# Designing a minibinder against a Pseudomonadota thioesterase

Target, a thioesterase from Pseudomonadota: MINKPMVLHRTCVKPDWIDYNGHMNVAYYVMIGDQATDSFFKYLGMGAAYIKKENRSNFALDMRVIFLRELLEGDPVVVNTQLLDYDTKRLHFLHYIDHESKNFTACLNESVGIHVNIDERETSKFSDEILRRIESLAEVHSKIPRPKQIMRQMGLR

Starting minibinder: MSDRRRIRIEVEKIEFPWDDGNLDDIIELLKKVVGKGVTVITFKFDFDKKYVYFRVEYLRKEDD

A model of the two together, with the target as the first chain:
């Protein structure tokens, strides 16, 4: 049995991400995490169509990006996403940015987001439908061990 | 992290305007200001003040 989080995003390290010494600029790890966050919100029913229709989105509150091991040009990347916690307005989640074929984690992206009404600039509770999707995912993901790099200083409790 | 006998942590703090959940401008800034050897970047987003605050940590091992 695989105790890994959901796979929501894949890419390959592009030549444009690499400096002349062959090292990936760390900004692109943040970009990959942001792309995975978009996929995660879409999975939960809060993608671009939701934002346009409902005038609601998830804004970042905290993000902690931990760089563990380098990726090189052409490396296959898979992002695994784990829901860590939630409440009526917030999501706490983790992206594992992994080298897909060598099976190591290059970067961890731990994030807290908050659901907002965009035009009113006010926090907003998730709808019952969206909250049920979050609750269902949390039931599965609560059984997945967290890596030791995840500290309690970032979280909802 | 078994090989940390000679370790130095350097910290940079950066404030940057942010107001819409979009990270593109922040990512462009990071391309320019974050050097090699970074181990952790922490972002605190202030929705009310419309700023993001970065804490950038660098860890150097001198006895590789």
């Amino acid at each position: 049995m695989i105790n890994k989080p959901m796979v929501l995003h894949r890419t390959c390290v592009k030549p444009d991400w690499i400096d002349y010494n062959g090292h990936m600029n760390v900004a692109y790890y943040v970009m990959i995490g942001d792309q995975a966050t978009d996929s995660f919100f879409k999975y939960l029913g809060m993608g671009a169509a939701y934002i346009k229709k409902e005038n609601r989105s998830n804004f970042a509150l905290d993000m902690r990006v931990i760089f563990l091991r380098e990726l090189l040009e052409g490396d296959p990347v898979v992002v695994n996403t784990q829901l860590l916690d939630y409440d009526t307005k917030r999501l706490h989640f983790l992206h594992y940015i992994d080298h897909e074929s060598k099976n190591f984690t290059a970067c961890l992206n731990e994030s807290v987001g908050i659901h907002v009404n965009i035009d009113e600039r006010e926090t907003s509770k998730f709808s019952d439908e969206i909250l049920r999707r979050i609750e269902s995912l949390a039931e599965v993901h609560s059984k997945i061990p967290r890596p030791k790099q995840i500290m309690r200083q970032m979280g909802l409790r | 992290m078994s090989d940390r006998r000679r370790i130095r942590i350097e910290v940079e703090k950066i404030e940057f305007p942010w107001d819409d959940g979009n990270l593109d401008d922040i990512i462009e800034l990071l391309k320019k200001v974050v050097g090699k050897g970074v181990t952790v970047i922490t972002f605190k987003f202030d929705f009310d003040k419309k700023y993001v605050y970065f804490r950038v940590e660098y860890l150097r091992k001198e006895d590789d």

All structures here are computed, and whether a swap strengthens, weakens or maintains binding is likewise a prediction, not a measurement.

## The paired strand and nearby loops

Q: The starting design is the first baseline, the best design so far. What do I41V and F45V do to its second strand?

A: Predicted affinity decreases. Both positions keep the backbone hydrogen bonds that pair this strand with the target's, and Val41 still touches target Phe67. However, Phe45 spans target Ala60, Leu61, Asp62 and Met63, whereas Val45 reaches only Leu61. The smaller footprint may explain the loss, and neither swap is kept.

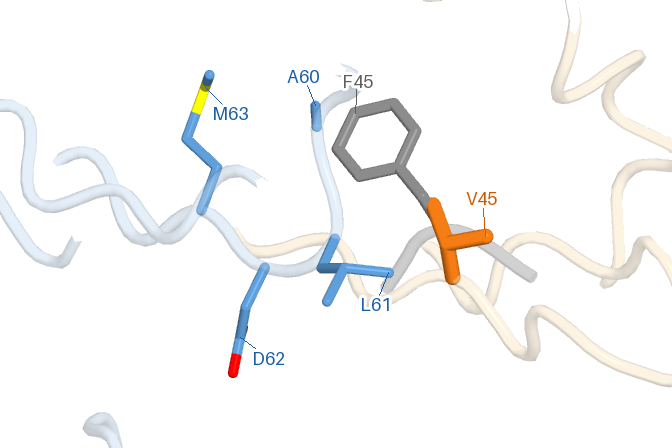
F45V beside target Ala60, Leu61, Asp62 and Met63, with the old side chain gray, the new one orange and target residues blue. In every panel, a dashed line is a polar contact in that particular model; only those that persist from model to model count as bonds in the text.

Q: What happens with the loop swaps D19L and K36R?

A: The pair is predicted to be neutral, so the baseline stays. Binder position 19 bonds to target Arg121 through backbone, which leucine preserves. Arg36 trades lysine's salt bridge with target Asp19 for contact with target His23, suggesting that the bridge is dispensable.

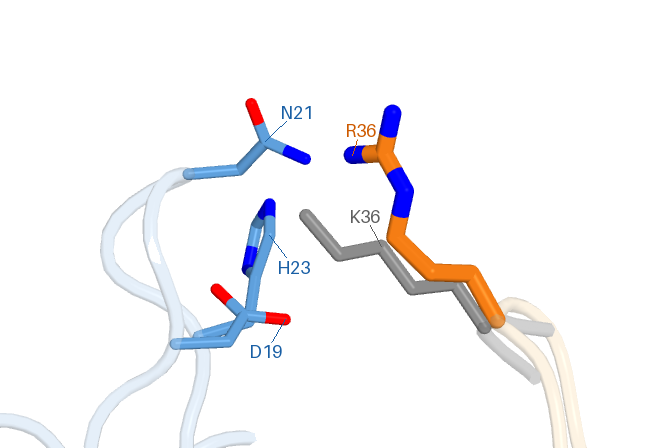
K36R with target Asp19, Asn21 and His23.

Q: How does F45V fare alongside the loop swap G21I?

A: This combination is predicted to be deleterious and is dropped. Binder Gly21 grazes target Phe59, while Ile21 finds no lasting contact. Val45 again rests only against target Leu61, strengthening the suspicion that this flat stretch suits a broad ring.

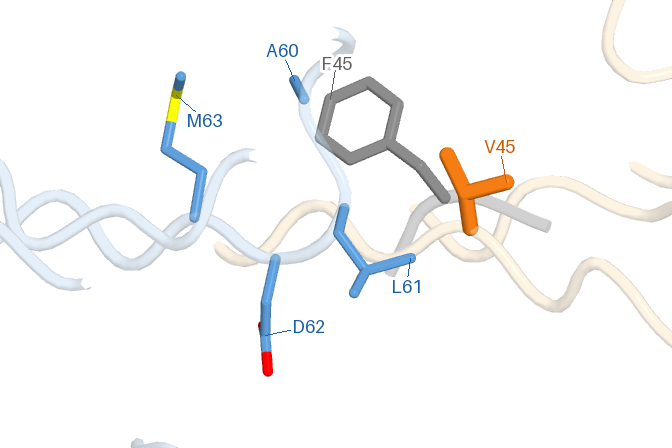
F45V with target Ala60, Leu61, Asp62 and Met63.

## The helix and its neighbors

Q: What about R8Y in the first strand with L23M in the helix?

A: Predicted affinity increases, and both swaps enter the baseline. The contacts do not explain why. Binder position 8 has no stable contact before or after, and Met23 keeps leucine's contact with target Asp34 while losing the one with Met63.

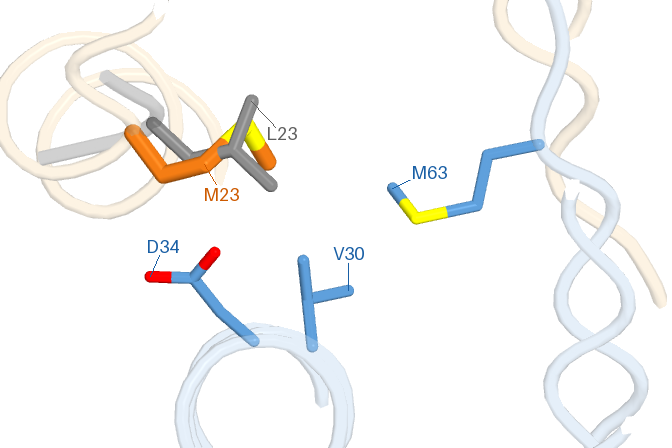
L23M with target Val30, Asp34 and Met63.

Q: How does the design respond to L30F in the helix plus F43Y and K44G in the paired strand?

A: Predicted affinity falls sharply, and the baseline stands. Phe30 touches target Ala27 and Val30, as leucine does. Tyr43 keeps target Val30 and Met63 but loses Val65, and its hydroxyl may suit this nonpolar patch poorly. Gly44 gives up the salt bridge to target Asp62, and glycine generally destabilizes strands.

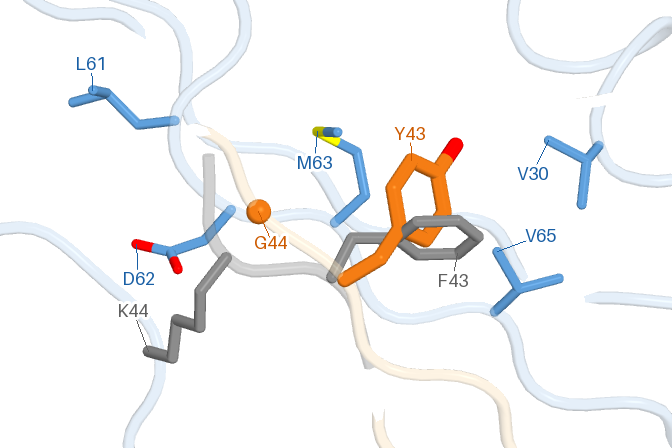
F43Y and K44G with target Val30, Leu61, Asp62, Met63 and Val65.

Q: What follows from K31M in the helix, with D20M and G35S in the flanking loops?

A: The trio is predicted to be beneficial and joins the baseline. Where binder Asp20 only brushes target Phe59, Met20 nestles against Phe59, Ile118 and Arg121. Binder Met31 loses lysine's hydrogen bond to target Tyr28 but lies against Asn25, Ala27 and Tyr28. Ser35, like glycine, makes no lasting contact. Binder Asp19 also gains a salt bridge to target Arg121. Flexible, nonpolar methionines plausibly cover these surfaces better, though no swap can be credited alone.

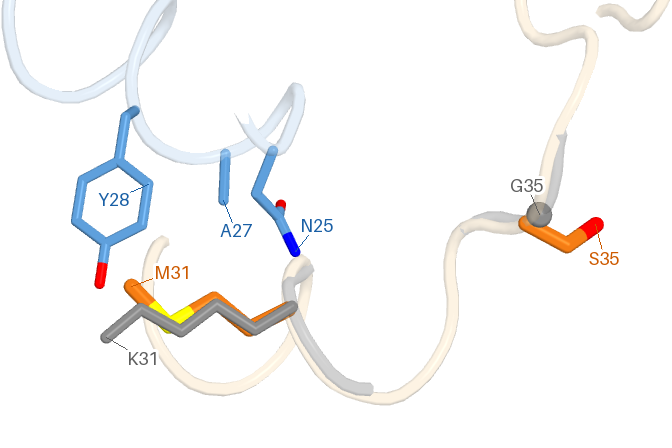
K31M and G35S with target Asn25, Ala27 and Tyr28.

## Aromatic positions along the strand

Q: This trial combines T39K and F43I with F47Y, in the loop just past the strand. What results?

A: Predicted affinity decreases, so none is kept. Lys39 preserves the backbone bond to target Phe67, but Ile43 holds target Met63 without reaching Val30. Phe47 sits among target Phe59, Leu61, Ile114 and Val116; Tyr47 leaves the last two and hydrogen-bonds to the backbone of Ala60. Binder Met20 loses its contacts too. The new bond apparently cannot repay the lost packing.

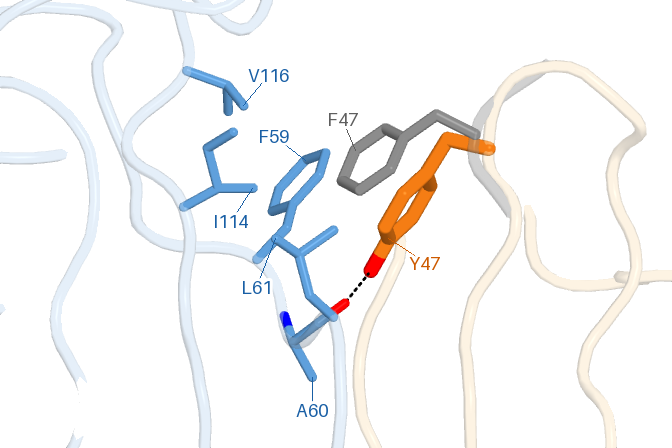
F47Y with target Phe59, Ala60, Leu61, Ile114 and Val116.

Q: How do the branched side chains of T42V and F45I do?

A: They are predicted to be strongly deleterious and are discarded. Val42 gains contact with target Arg64, and Ile45 retains target Ala60 and Leu61, so these contacts hardly explain the drop. Elsewhere, binder Lys44 loses its salt bridge and binder Met20 leaves target Ile118. As with valine, a branched residue may fit position 45 less well than a flat ring.

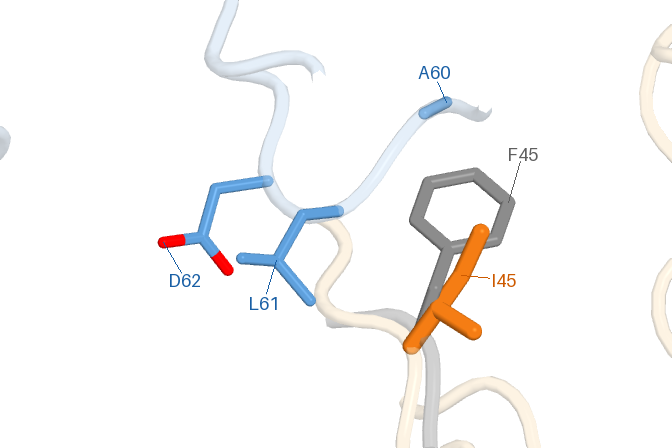
F45I with target Ala60, Leu61 and Asp62.

Q: What if T39K and F43I come with R6K instead of F47Y?

A: Predicted affinity drops steeply, leaving the baseline in place. Binder position 6 has no stable contact either way, and Lys39 keeps its backbone bond. Ile43 again misses target Val30, while binder Phe47 loses target Ile114. Phenylalanine's reach from the target's strand to its helix may matter.

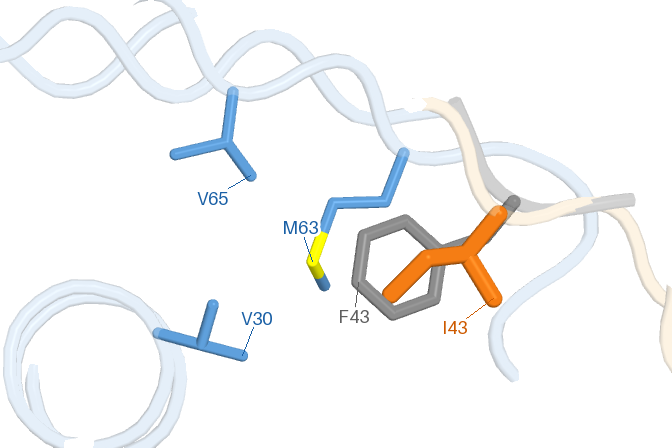
F43I with target Val30, Met63 and Val65.

Q: What is the effect of V34R, after the helix, with F43T?

A: The pair is predicted to be deleterious and is set aside. Binder Val34 rests on target Val26, while Arg34 finds no partner. Thr43 adds a hydrogen bond to the backbone of target Met63 but loses Val30. Both swaps put polar groups where nonpolar ones pack, a likely cost.

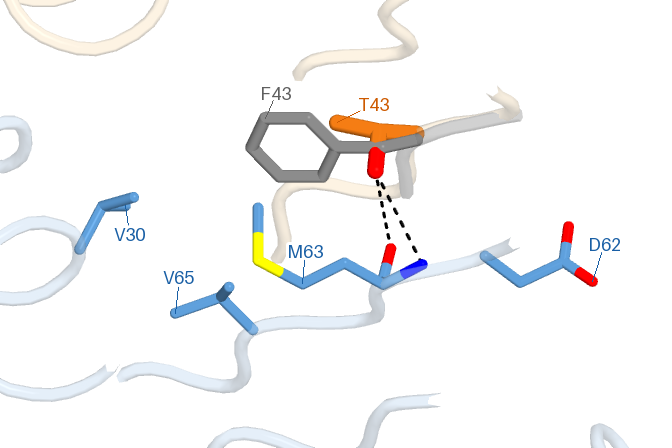
F43T with target Val30, Asp62, Met63 and Val65.

Q: What comes of three loop swaps, R5L, N22P and F47Y?

A: A large decrease in affinity is predicted, and the baseline holds. Binder positions 5 and 22 have no lasting contacts before or after, although proline could constrain the approach to the helix. Tyr47 again exchanges target Ile114 and Val116 for Ala60, and binder Asp19 and Met20 both disengage from target Arg121.

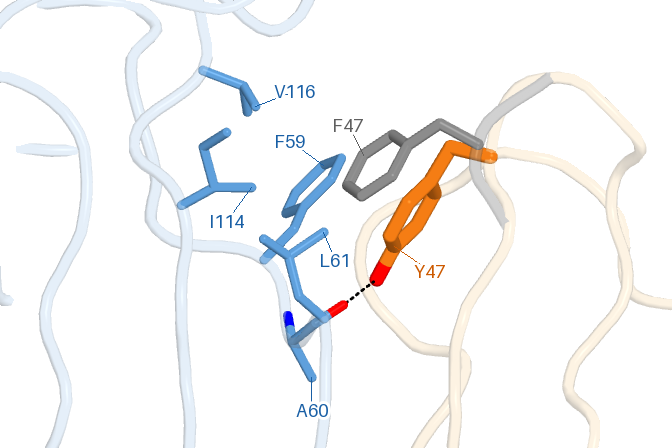
F47Y with target Phe59, Ala60, Leu61, Ile114 and Val116.

## Helix, strand and loop contacts together

Q: How do I27R in the helix and K36M in the following loop play out?

A: They are predicted to be highly deleterious and are not adopted. Binder Ile27 fits against target Ala27, Val30 and Met31. Arg27 loses Val30 and brings charge to a nonpolar surface, probably a poor match. Met36, replacing a lysine that by now has no stable contact, only grazes target His23.

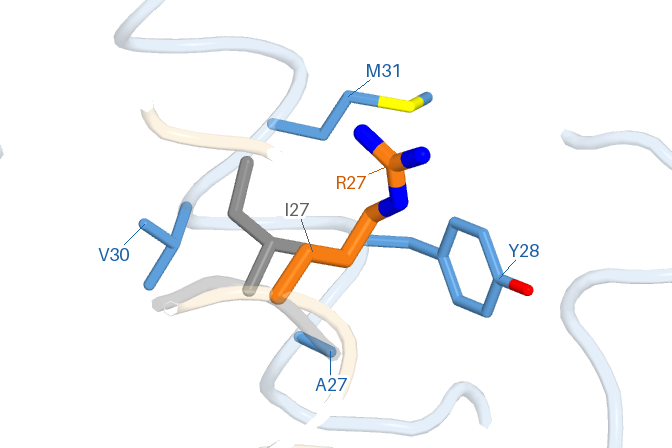
I27R with target Ala27, Tyr28, Val30 and Met31.

Q: What does E12Y, in the first strand, do together with F43I and F47Y?

A: Predicted affinity decreases greatly, so the baseline remains. Binder position 12 stays out of steady contact. Ile43 loses target Val30, Tyr47 loses target Ile114 and Val116, and the binder shifts position. The two phenylalanines may help seat it.

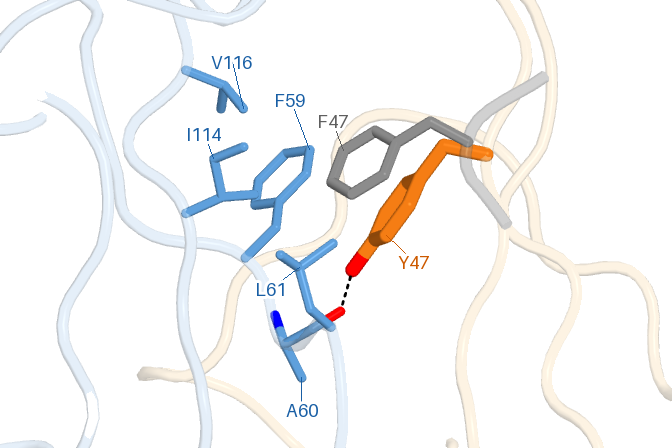
F47Y with target Phe59, Ala60, Leu61, Ile114 and Val116.

Q: And T39K and F43I with V56I in the third strand?

A: The set is predicted to be very deleterious and is dropped. Binder position 56 has no stable contact with either residue, but the binder moves. Lys39 loses the bond to target Phe67, and Ile43 leaves target Val30 and Met63 to pair with Val65 and touch Phe67. That is binder Ile41's usual role, suggesting that the strand has slipped in register.

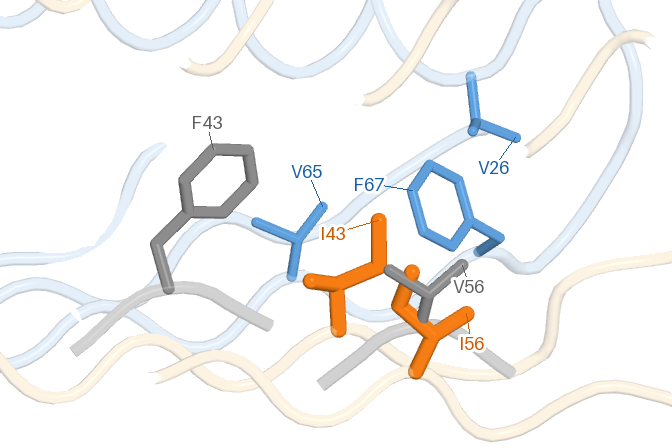
F43I and V56I with target Val26, Val65 and Phe67, the old binder laid onto the new pose.

Q: What happens when the helix takes I27V and M31F?

A: Predicted affinity goes down, and neither swap stays. The shorter Val27 no longer reaches target Val30. Phe31 keeps target Asn25 and Tyr28 but loses Ala27, perhaps because a rigid ring adapts less readily than methionine.

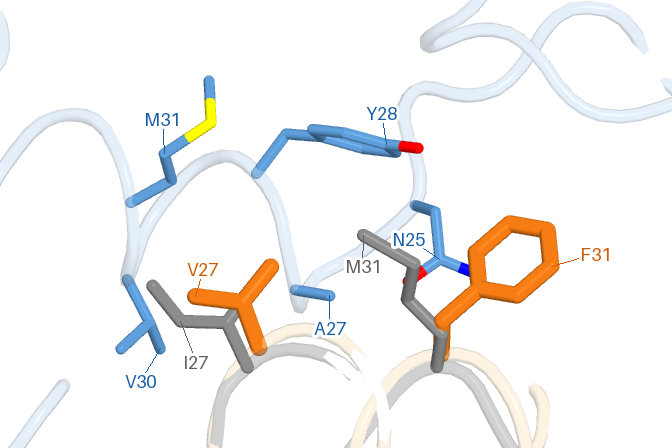
M31F and I27V with target Asn25, Ala27, Tyr28, Val30 and Met31.

Q: How do F43I and F47Y fare with the loop swap G21S?

A: A large loss of affinity is predicted, and the baseline is unchanged. Ser21 sits more fully against target Phe59 than glycine does. Yet Ile43 and Tyr47 again give up target Val30, Ile114 and Val116, which likely outweighs that gain.

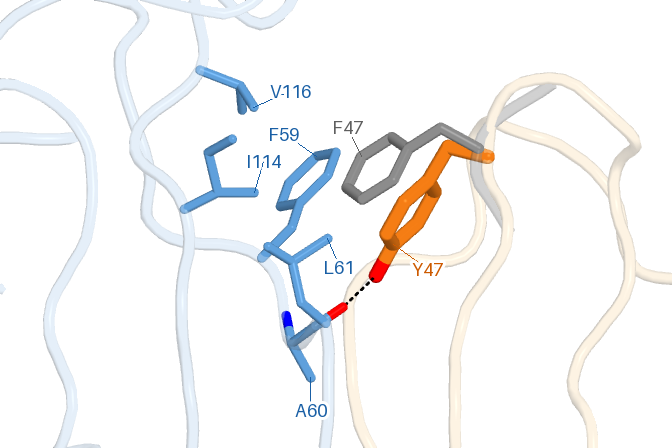
F47Y with target Phe59, Ala60, Leu61, Ile114 and Val116.

Q: What do the adjacent strand swaps F43D and K44H bring?

A: They are predicted to be severely deleterious and are discarded. The complex cannot be modelled reliably, so the new contacts are unknown. Plausibly, aspartate is ill suited to target Val30 and Met63, and mostly uncharged histidine poorly replaces lysine opposite target Asp62.

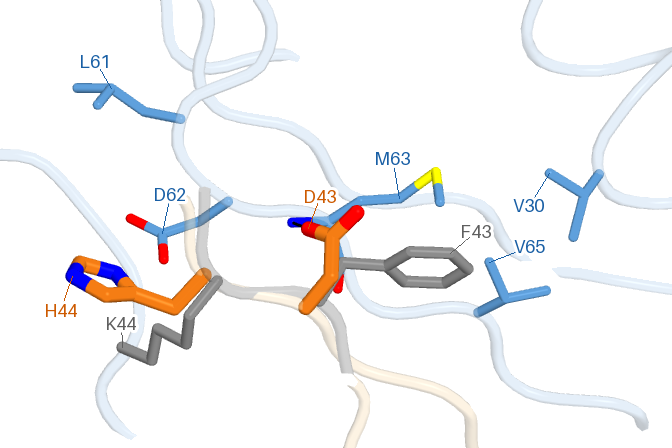
F43D and K44H with target Val30, Leu61, Asp62, Met63 and Val65.

Q: What about D19V in the loop with I27L in the helix?

A: Predicted affinity decreases, and the baseline stays. Leu27 touches the same target residues as isoleucine. Val19 loses aspartate's salt bridge to target Arg121, and binder Met20 leaves target Ile118 and Arg121. The loop may now rely on that bridge, although leucine's different shape could also contribute.

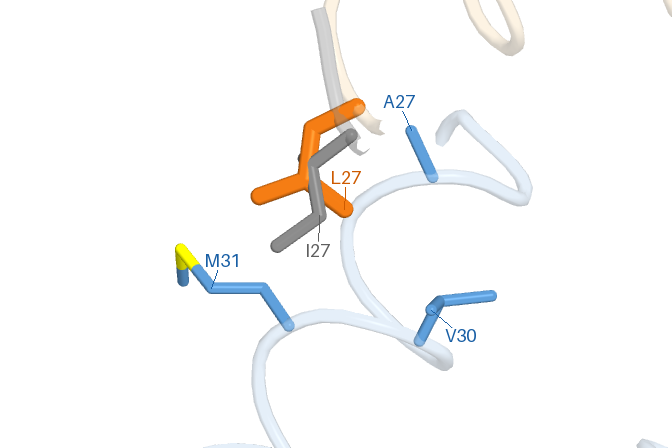
I27L with target Ala27, Val30 and Met31.

Q: What is the outcome of M20I in the loop and I41M in the strand?

A: The pair is predicted to be deleterious and is not kept. Ile20 retains target Phe59 and Arg121 but falls short of Ile118. Met41 preserves isoleucine's contacts with target Val65 and Phe67, though binder Phe43 loses target Val30. Either change could loosen the fit.

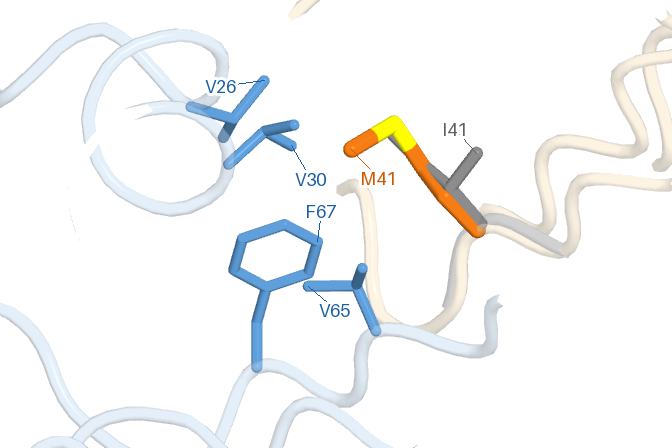
I41M with target Val26, Val30, Val65 and Phe67.

## The whole interface

The best design by predicted affinity carries R8Y, D20M, L23M, K31M and G35S, and its interface is modelled with confidence.

Final minibinder: MSDRRRIYIEVEKIEFPWDMGNMDDIIELLMKVVSKGVTVITFKFDFDKKYVYFRVEYLRKEDD

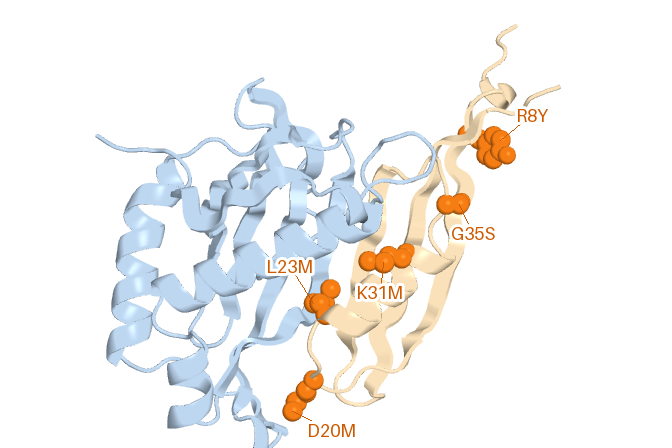
The whole final complex, with the target pale blue, the binder pale orange and side chains that differ from the start as orange spheres.

The predictions favor a binder strand whose positions 39, 41, 43 and 45 pair through backbone with target Phe67, Val65, Met63 and Leu61. They favor phenylalanine at binder position 43 to span target Val30 and Met63, at 45 to cover target Ala60 and Leu61, and at 47 to reach target Ile114 and Val116. Binder Ile41 suits target Phe67, and binder Lys44 complements target Asp62.

Against the target's helix, the favored binder side chains are nonpolar: Met23, Ile27, Leu30, Met31 and Val34. In the loop before the binder's helix, Met20 covers target Phe59 and Ile118, while binder Asp19 pairs with target Arg121.

Since swaps always come in groups, each single preference is an inference. Taken together, the predictions argue against shrinking the three phenylalanines, adding a hydroxyl at binder position 43 or 47, or placing charge at 27, 34 or 43, where the target presents a nonpolar surface.